# Minibinder variants against a DUF4145 domain-containing protein

The target was a DUF4145 domain-containing protein.

Target sequence: MKPQKEHSIRAYELLYDLEHALKKIITLTLPLQIKQDPTYSNLVNIIILNNLIPLNQDQLHHLTQTKVTRNQVCHMKPVIKEDIDNLRKVYSLAENVLMKLEHKDEMRKASRKQAYRKRVDNERRFGS

Starting binder sequence: MEKMYEVAMFDGDDSITYEVTEEFLKKIAENFQGYIDPETNKYYSKDGELLNENDYEFVGVEIYDEDGKLIKKRLFAVKKKQ

Co-folded model of the target and the binder:
């Protein structure tokens, strides 16, 4: 396979996963109502402004650069290895945040379910 | 109900509007990285240093209260690759 075609396919795969991760991070952290279907650029800007992924300045640059890479892929323009490496770094950061958020969410749901069951059991035992 | 603010973000032709609580609005304020001088149209950091527009990508932010009144107009800037 030609390196340029391989890079574009790999970038598309990473961007697909990254966009999904960013959407889930936003959904799990912000009490917001979005009236539009957000673009990828919208998702990135929301993440940055609300500090939903803790980023140093280099990582902030890397995340912002993914907007450029996405436009290149969508317009069938060349994508270089540095762009792929950047996508991998950003996805890893997003995935780490998402995994922690999903774990917290699962524990919160489990805790509420246990509290409800204890409340129901107490009502049965005391009958009032 | 908890008081909600409307945040509008602008990035070239892209825009998005969403609502946030006051708690998140305070966090957003910590992330503002500069402002635009309306008289000169030059971009400055929050420390007052002049920013080179060729070195940064800018995102505009407008914040509205429940009545639709604009209460804050800011920007943040992300350093471009050199």
């Amino acid at each position: 396979m030609k390196p340029q075609k391989e890079h574009s396919i790999r970038a598309y795969e990473l961007l697909y996963d990254l966009e999904h991760a960013l959407k889930k991070i936003i959904t799990l952290t912000l009490p917001l109502q979005i009236k539009q279907d957000p673009t990828y650029s919208n998702l990135v800007n929301i993440i940055i402004l609300n500090n939903l992924i803790p980023l140093n300045q280099d990582q902030l640059h890397h995340l912002t650069q993914t907007k450029v890479t996405r436009n290149q892929v969508c317009h069938m323009k060349p994508v270089i290895k540095e762009d792929i490496d950047n996508l991998r770094k950003v996805y890893s950061l997003a995935e780490n945040v998402l995994m922690k958020l999903e774990h917290k969410d699962e524990m919160r749901k489990a805790s509420r379910k246990q509290a409800y069951r204890k409340r129901v059991d107490n009502e049965r035992r005391f009958g009032s | 109900m908890e008081k909600m603010y409307e945040v509008a973000m602008f990035d070239g032709d892209d825009s998005i509007t969403y609502e946030v609580t006051e708690e998140f609005l305070k966090k957003i304020a910590e992330n503002f990285q500069g402002y635009i001088d309306p008289e000169t149209n030059k971009y400055y950091s929050k420390d007052g240093e002049l920013l080179n527009e060729n070195d940064y990508e800018f995102v505009g932010v407008e914040i509205y209260d429940e009545d639709g009144k604009l209460i804050k107009k800011r920007l943040f800037a992300v350093k471009k690759k050199q």

All structures and binding effects described here were computed, not measured.

## The first two strands and the helix

The first variant was E6P+F24M. Binder Glu6, in the first strand, had no lasting target contact, while helical Phe24 lay against target Leu30 and Pro31. The variant ranked far worse than the starting design and could not be docked reliably. Proline lacks the backbone NH used in strand pairing and may have disturbed the sheet, although its effect was not isolated.

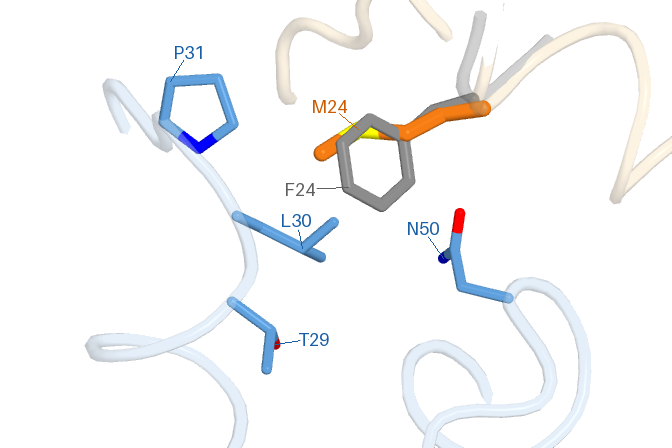
F24M near target Leu30 and Pro31, with the old side chain gray, the new one orange and target residues blue. Here and below, any dashes link polar atoms that lie close in one sampled model; only those that persist from model to model count as bonds in the text.

M9L+D14Q changed binder Met9, which rested on target Asn45, Ile46 and Leu49, and Asp14, which grazed target Thr39, Ser41 and Asn42. Predicted binding was weaker. Leu9 kept methionine's partners and Gln14 hydrogen-bonded to Thr39, so the contacts did not explain the decline.

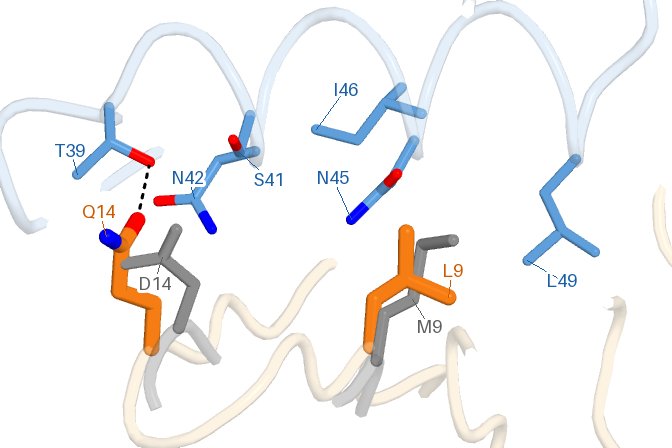
M9L+D14Q with target Thr39, Ser41, Asn42, Asn45, Ile46 and Leu49.

T17I+E19G altered the second strand, where Thr17 brushed target Gln33, Ile34 and Gln36, and Glu19 brushed target Pro31 and Leu32. The modelled interface deteriorated sharply, leaving no dependable binding mode. Glycine is a poor strand former and may have loosened this part of the sheet.

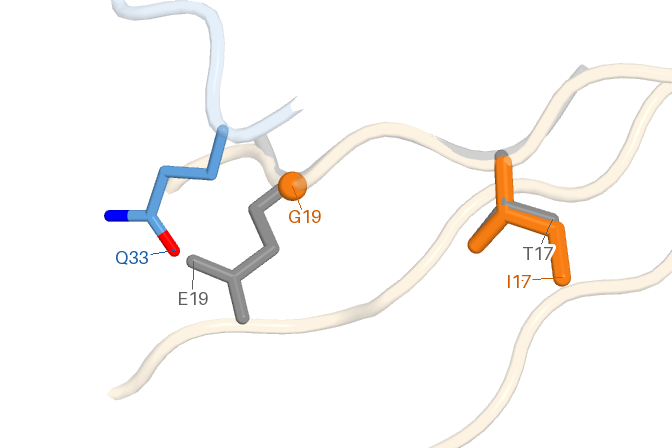
T17I+E19G near target Gln33.

In Y18S+F24M, binder Tyr18 had covered target Leu32 and Ile46 and hydrogen-bonded to Asn50, while Phe24 had met target Leu30 and Pro31. The pair was predicted to be very harmful, and the binder's placement became uncertain. Serine was probably too short to cover the nonpolar patch or reach Asn50, though F24M may have contributed.

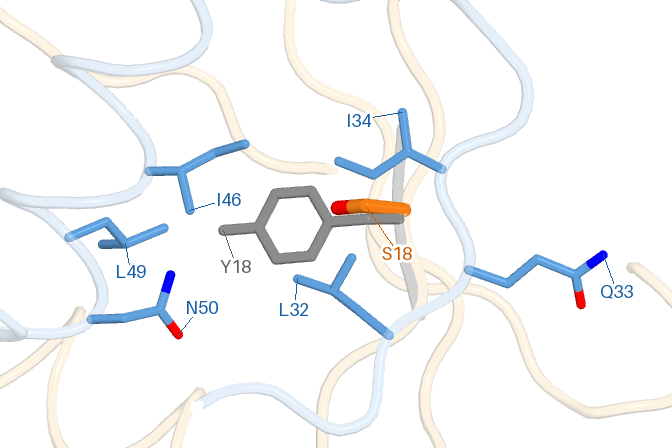
Y18S, overlaid on the earlier pose, with target Leu32, Ile46 and Asn50.

V7I+Y18R replaced binder Val7, which lightly touched target Leu49, and Tyr18, the partner of target Leu32, Ile46 and Asn50. This variant ranked far worse, with no trustworthy complex. Arginine has reach but would put a charge against nonpolar side chains, suggesting that this site suited tyrosine's combination of ring and hydroxyl.

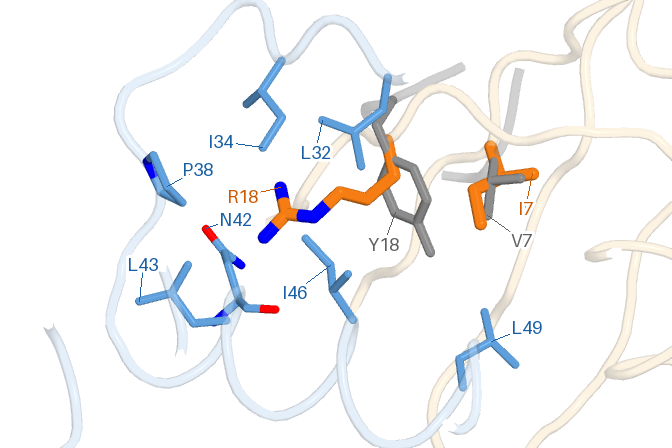
V7I+Y18R, overlaid on the earlier pose, with target Leu32, Ile46 and Leu49.

## The rim of the interface

F32Y+K81E edited two binder loop residues: Phe32, against target Leu49, and Lys81, against target His61. The modelled interface deteriorated, so the starting design remained the current lead. Glu81 still met His61, but Tyr32 left Leu49, and binder Phe76 lost target Asn45 and Ile48. The added hydroxyl may have fitted poorly, or Glu81 may have been repelled by nearby target Asp58.

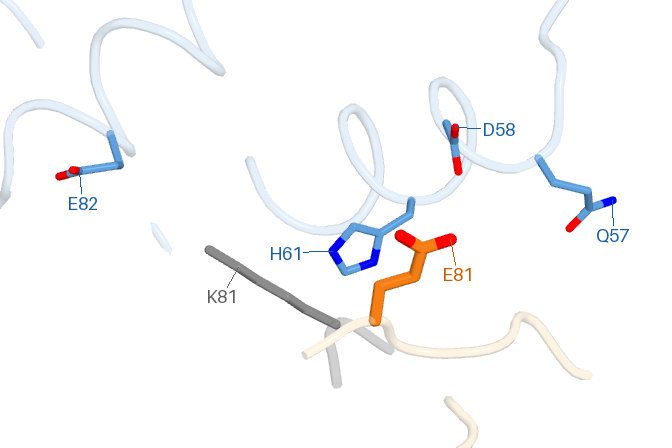
K81E with target Asp58 and His61.

S15E+F24Q changed binder Ser15, in slight contact with target Gln36 and Asn42, and Phe24, which lay on target Leu30 and Pro31. Predicted binding was stronger, and the variant became the current lead. Glu15 grazed Asn42, and Gln24 retained Leu30. The gain had no clear explanation in the contacts, but position 24 evidently did not require a ring.

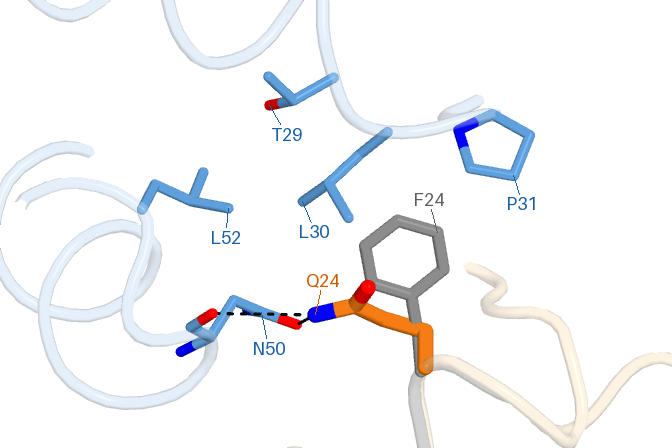
F24Q with target Leu30 and Pro31.

In N31T+E57F, the binder's helical Asn31 had hydrogen-bonded to the backbone of target Leu49, and Glu57, in the fifth strand, had only skimmed target Thr64. The variant ranked better, and both edits were carried forward. Thr31 kept the hydrogen bond and also nestled against Leu49, Phe57 covered target Thr64 and Val68, and binder Lys81 gained a salt bridge to target Asp58. Additional buried nonpolar surface was a plausible cause.

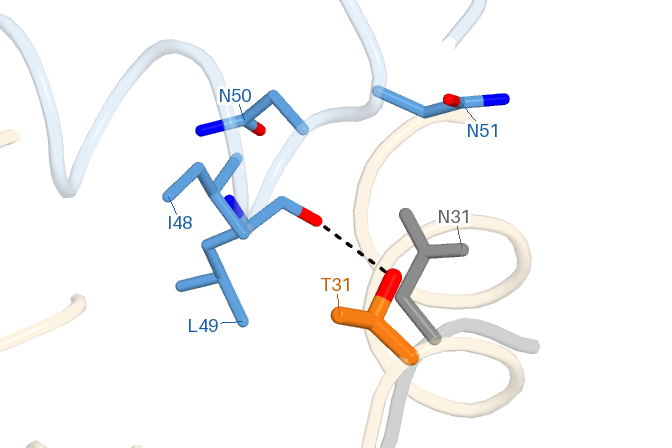
N31T with target Ile48, Leu49 and Asn50.

## The centre and its surroundings

M9Q+L70F altered binder Met9, seated on target Asn45, Ile46 and Leu49, and Leu70, a loop residue with no lasting target contact. Predicted binding was much weaker than for the current lead, and no reliable complex emerged. Glutamine resembles methionine in length, but burying its amide against isoleucine and leucine would probably be costly.

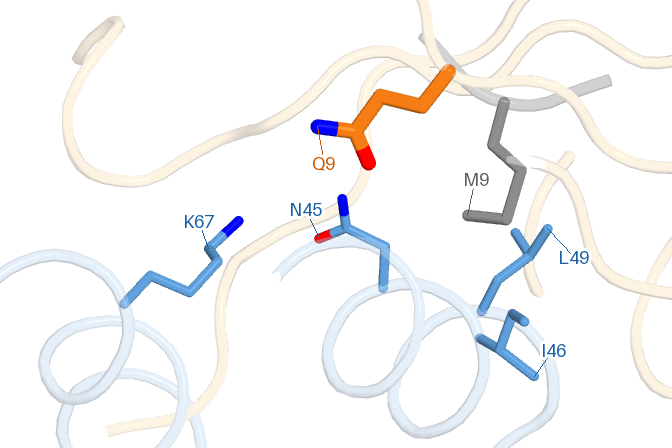
M9Q, overlaid on the earlier pose, with target Asn45, Ile46 and Leu49.

E15S+F57E restored two starting residues. In the current lead, the backbone of Glu15 hydrogen-bonded to target Gln36, and Phe57 covered target Thr64 and Val68. The reversal ranked worse. Ser15 only grazed Gln36 and Asn42, and Glu57 only grazed Thr64. This supported a role for the ring at position 57, without separating the two edits.

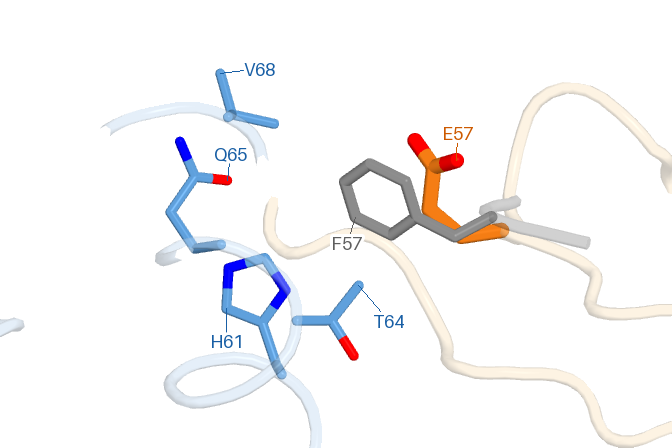
F57E with target Thr64 and Val68.

M9Q+L51V combined the edit at binder Met9, over target Asn45, Ile46 and Leu49, with one at Leu51, a loop residue lacking steady target contact. The modelled interface deteriorated greatly, and docking was unreliable. A similar result with a different second edit pointed toward Gln9.

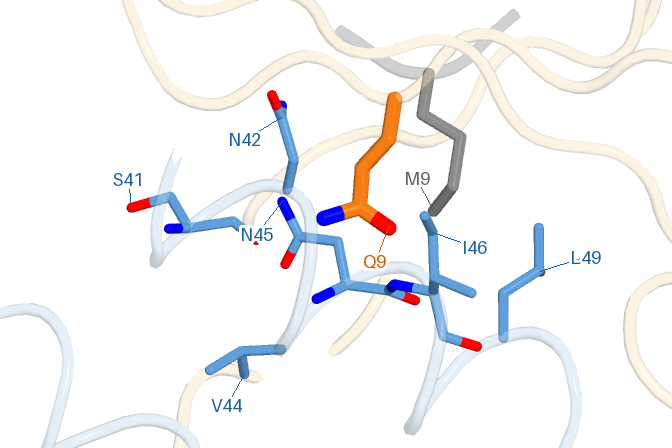
M9Q, overlaid on the earlier pose, with target Asn42, Asn45, Ile46 and Leu49.

M9Q+E30K changed the same binder methionine and reversed the charge of helical Glu30, which did not consistently touch the target. The combination was predicted to be very harmful and gave no credible binding mode. Loss of nonpolar contact with target Ile46 and Leu49 was again the likely reason.

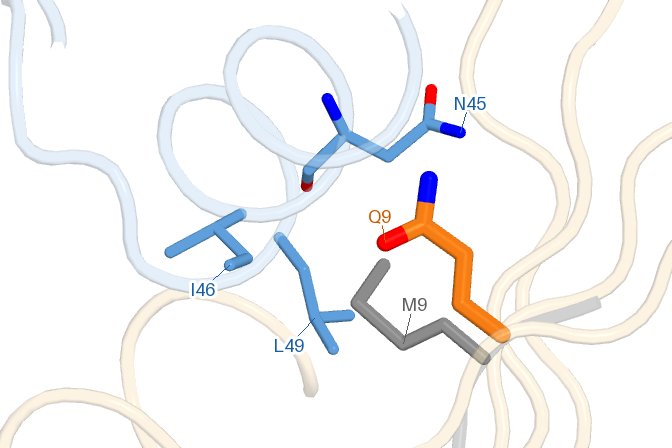
M9Q, overlaid on the earlier pose, beside target Asn45, Ile46 and Leu49.

M9Q+Q33K replaced Met9 along with binder Gln33, a third-strand residue with no stable target partner. It ranked far worse, and the binder's position was uncertain. The shared glutamine at position 9 remained the simplest explanation.

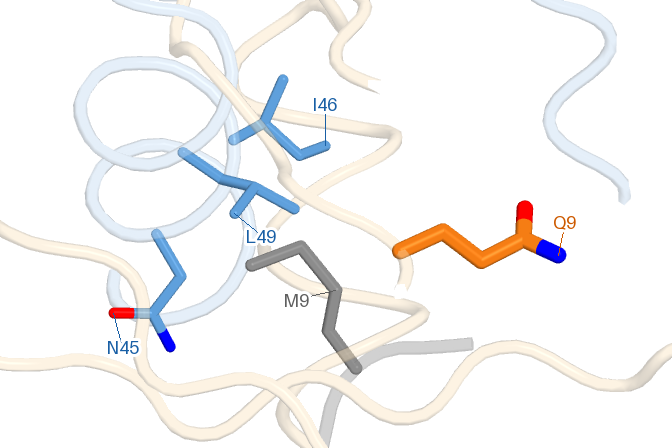
M9Q, overlaid on the earlier pose, facing target Asn45, Ile46 and Leu49.

## Around target Leu49 and the Ile34–Pro38 loop

V7L+T31F enlarged two binder residues beside target Leu49: Val7, which grazed it, and Thr31, which leaned on it and hydrogen-bonded to its backbone. Predicted binding was far weaker, with no dependable complex. Phenylalanine's side chain cannot donate that hydrogen bond, and either larger residue may have crowded Leu49.

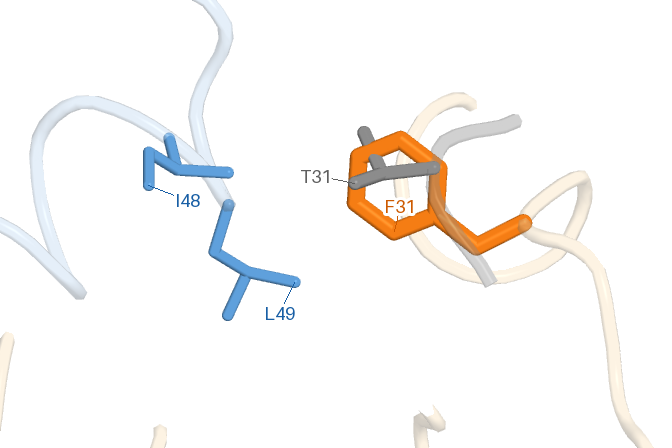
T31F, overlaid on the earlier pose, with target Ile48 and Leu49.

I16T+T31H changed binder Ile16, which lay among target Ile34, Gln36, Pro38, Asn42 and Ile46, and Thr31, the partner of target Leu49. The modelled interface deteriorated severely. Thr16 kept only Asn42 and Ile46, while His31 left Leu49 for target Asn51. Binder Asp11 gained a hydrogen bond to target Ser41, but Asp14 lost its hydrogen bond and contact with target Thr39. Both new side chains probably fitted their sites less closely.

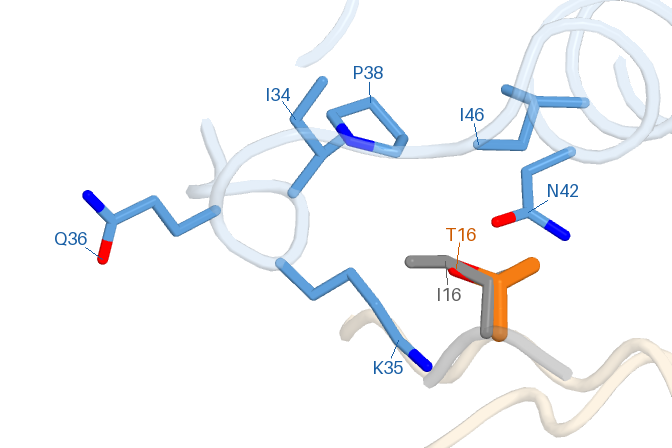
I16T with target Ile34, Gln36, Pro38, Asn42 and Ile46.

E15R+I16Q replaced binder Glu15, whose backbone bonded to target Gln36, and Ile16, which spanned the target loop and the adjoining helix. The variant ranked far worse. Arg15 made no lasting contact, and Gln16 met only Asn42. Binder Asp14 also lost contact with target Thr39, and Phe76 with target Asn45. Like threonine, glutamine seemed too polar for the pocket around Ile34 and Ile46.

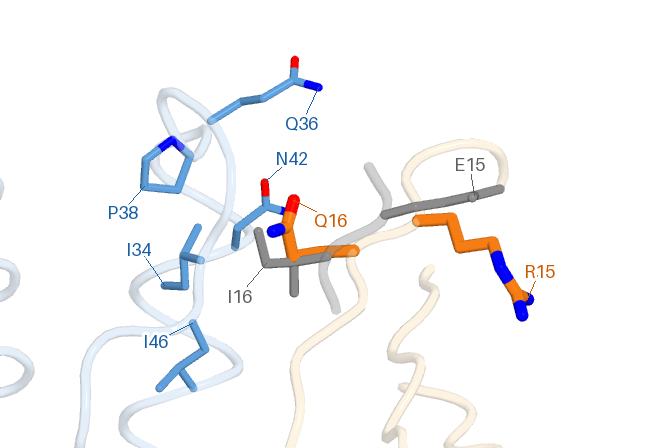
E15R+I16Q with target Ile34, Gln36, Pro38, Asn42 and Ile46.

F32L+D47K edited binder Phe32, against target Leu49, and Asp47, a loop residue without steady target contact. The pair was predicted to be helpful and became the current lead. Leu32 stayed on Leu49, Lys47 found no partner, and binder Glu15 and Ile16 both lost target Gln36. The contacts did not account for the gain, although a smaller nonpolar residue may have fitted better beside Leu49.

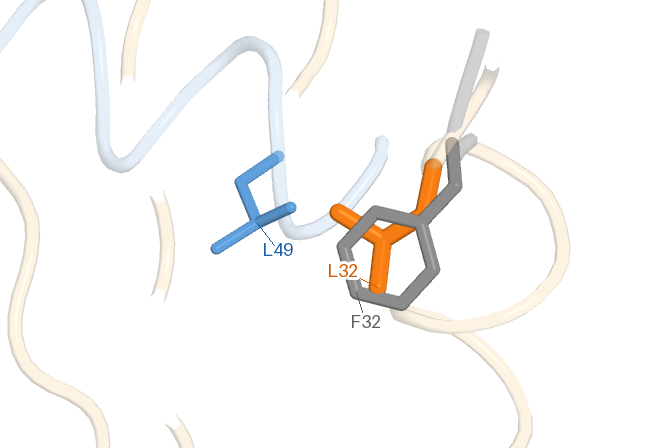
F32L with target Leu49.

M4I+M9Q changed binder Met4, a loop residue that brushed target Pro31, and Met9, on target Asn45, Ile46 and Leu49. Predicted binding was much weaker. The binder shifted, and neither new residue held a target contact, consistent with Gln9 being unable to anchor the centre.

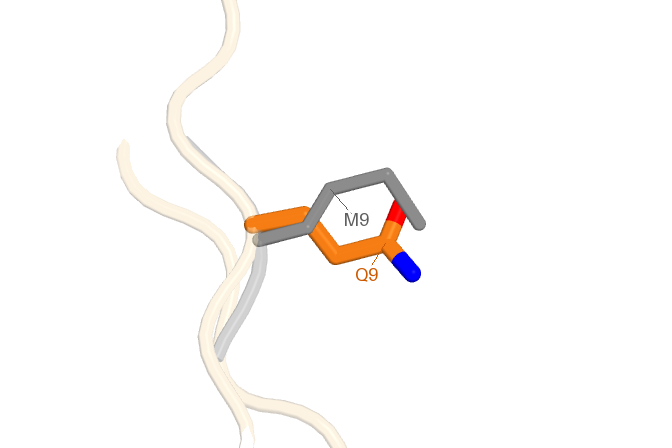
M9Q with the previous binder overlaid on the new pose, where no target residue was close enough to draw.

## What the target wants from a binder

The best design carried S15E+F24Q+N31T+F32L+D47K+E57F. It ranked far better than the start, and its interface was predicted with confidence.

Best binder sequence: MEKMYEVAMFDGDDEITYEVTEEQLKKIAETLQGYIDPETNKYYSKKGELLNENDYFFVGVEIYDEDGKLIKKRLFAVKKKQ

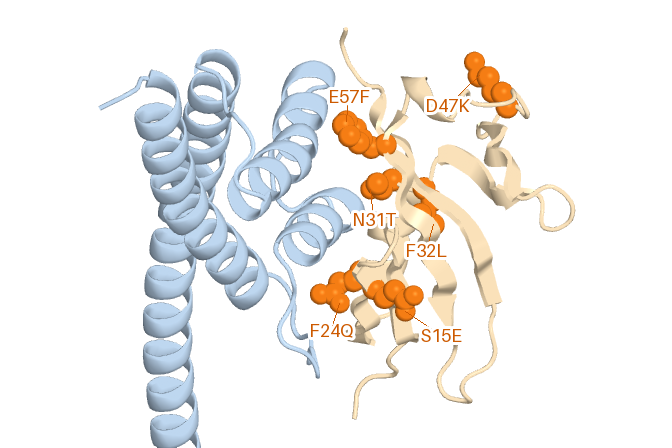
The final complex, with the target pale blue, the binder pale orange and side chains that differ from the start as orange spheres.

The predictions favored nonpolar cover over target Ile46 and Leu49. Binder Met9 sat at the centre, with Ile28, Leu32, Val61 and Phe76 also surrounding Leu49. Along the second strand, they favored nonpolar Ile16 beside target Ile34, and Tyr18, which both covered target Leu32 and Ile46 and hydrogen-bonded to Asn50.

At the edges, the favored designs had a small hydrogen-bond donor at binder position 31 for the Leu49 backbone, an aromatic residue at 57 over target Thr64 and Val68, and a tolerated glutamine at 24. Complementary charges completed the modelled interface, pairing binder Asp11 with target Lys67 and binder Lys81 with target Asp58.

Because edits came in pairs, individual preferences remained inferences. The predictions argued most consistently against glutamine at binder position 9. They also disfavored polar residues at 16, loss of the ring at 18, bulky rings at 31, and proline or glycine within the first two strands.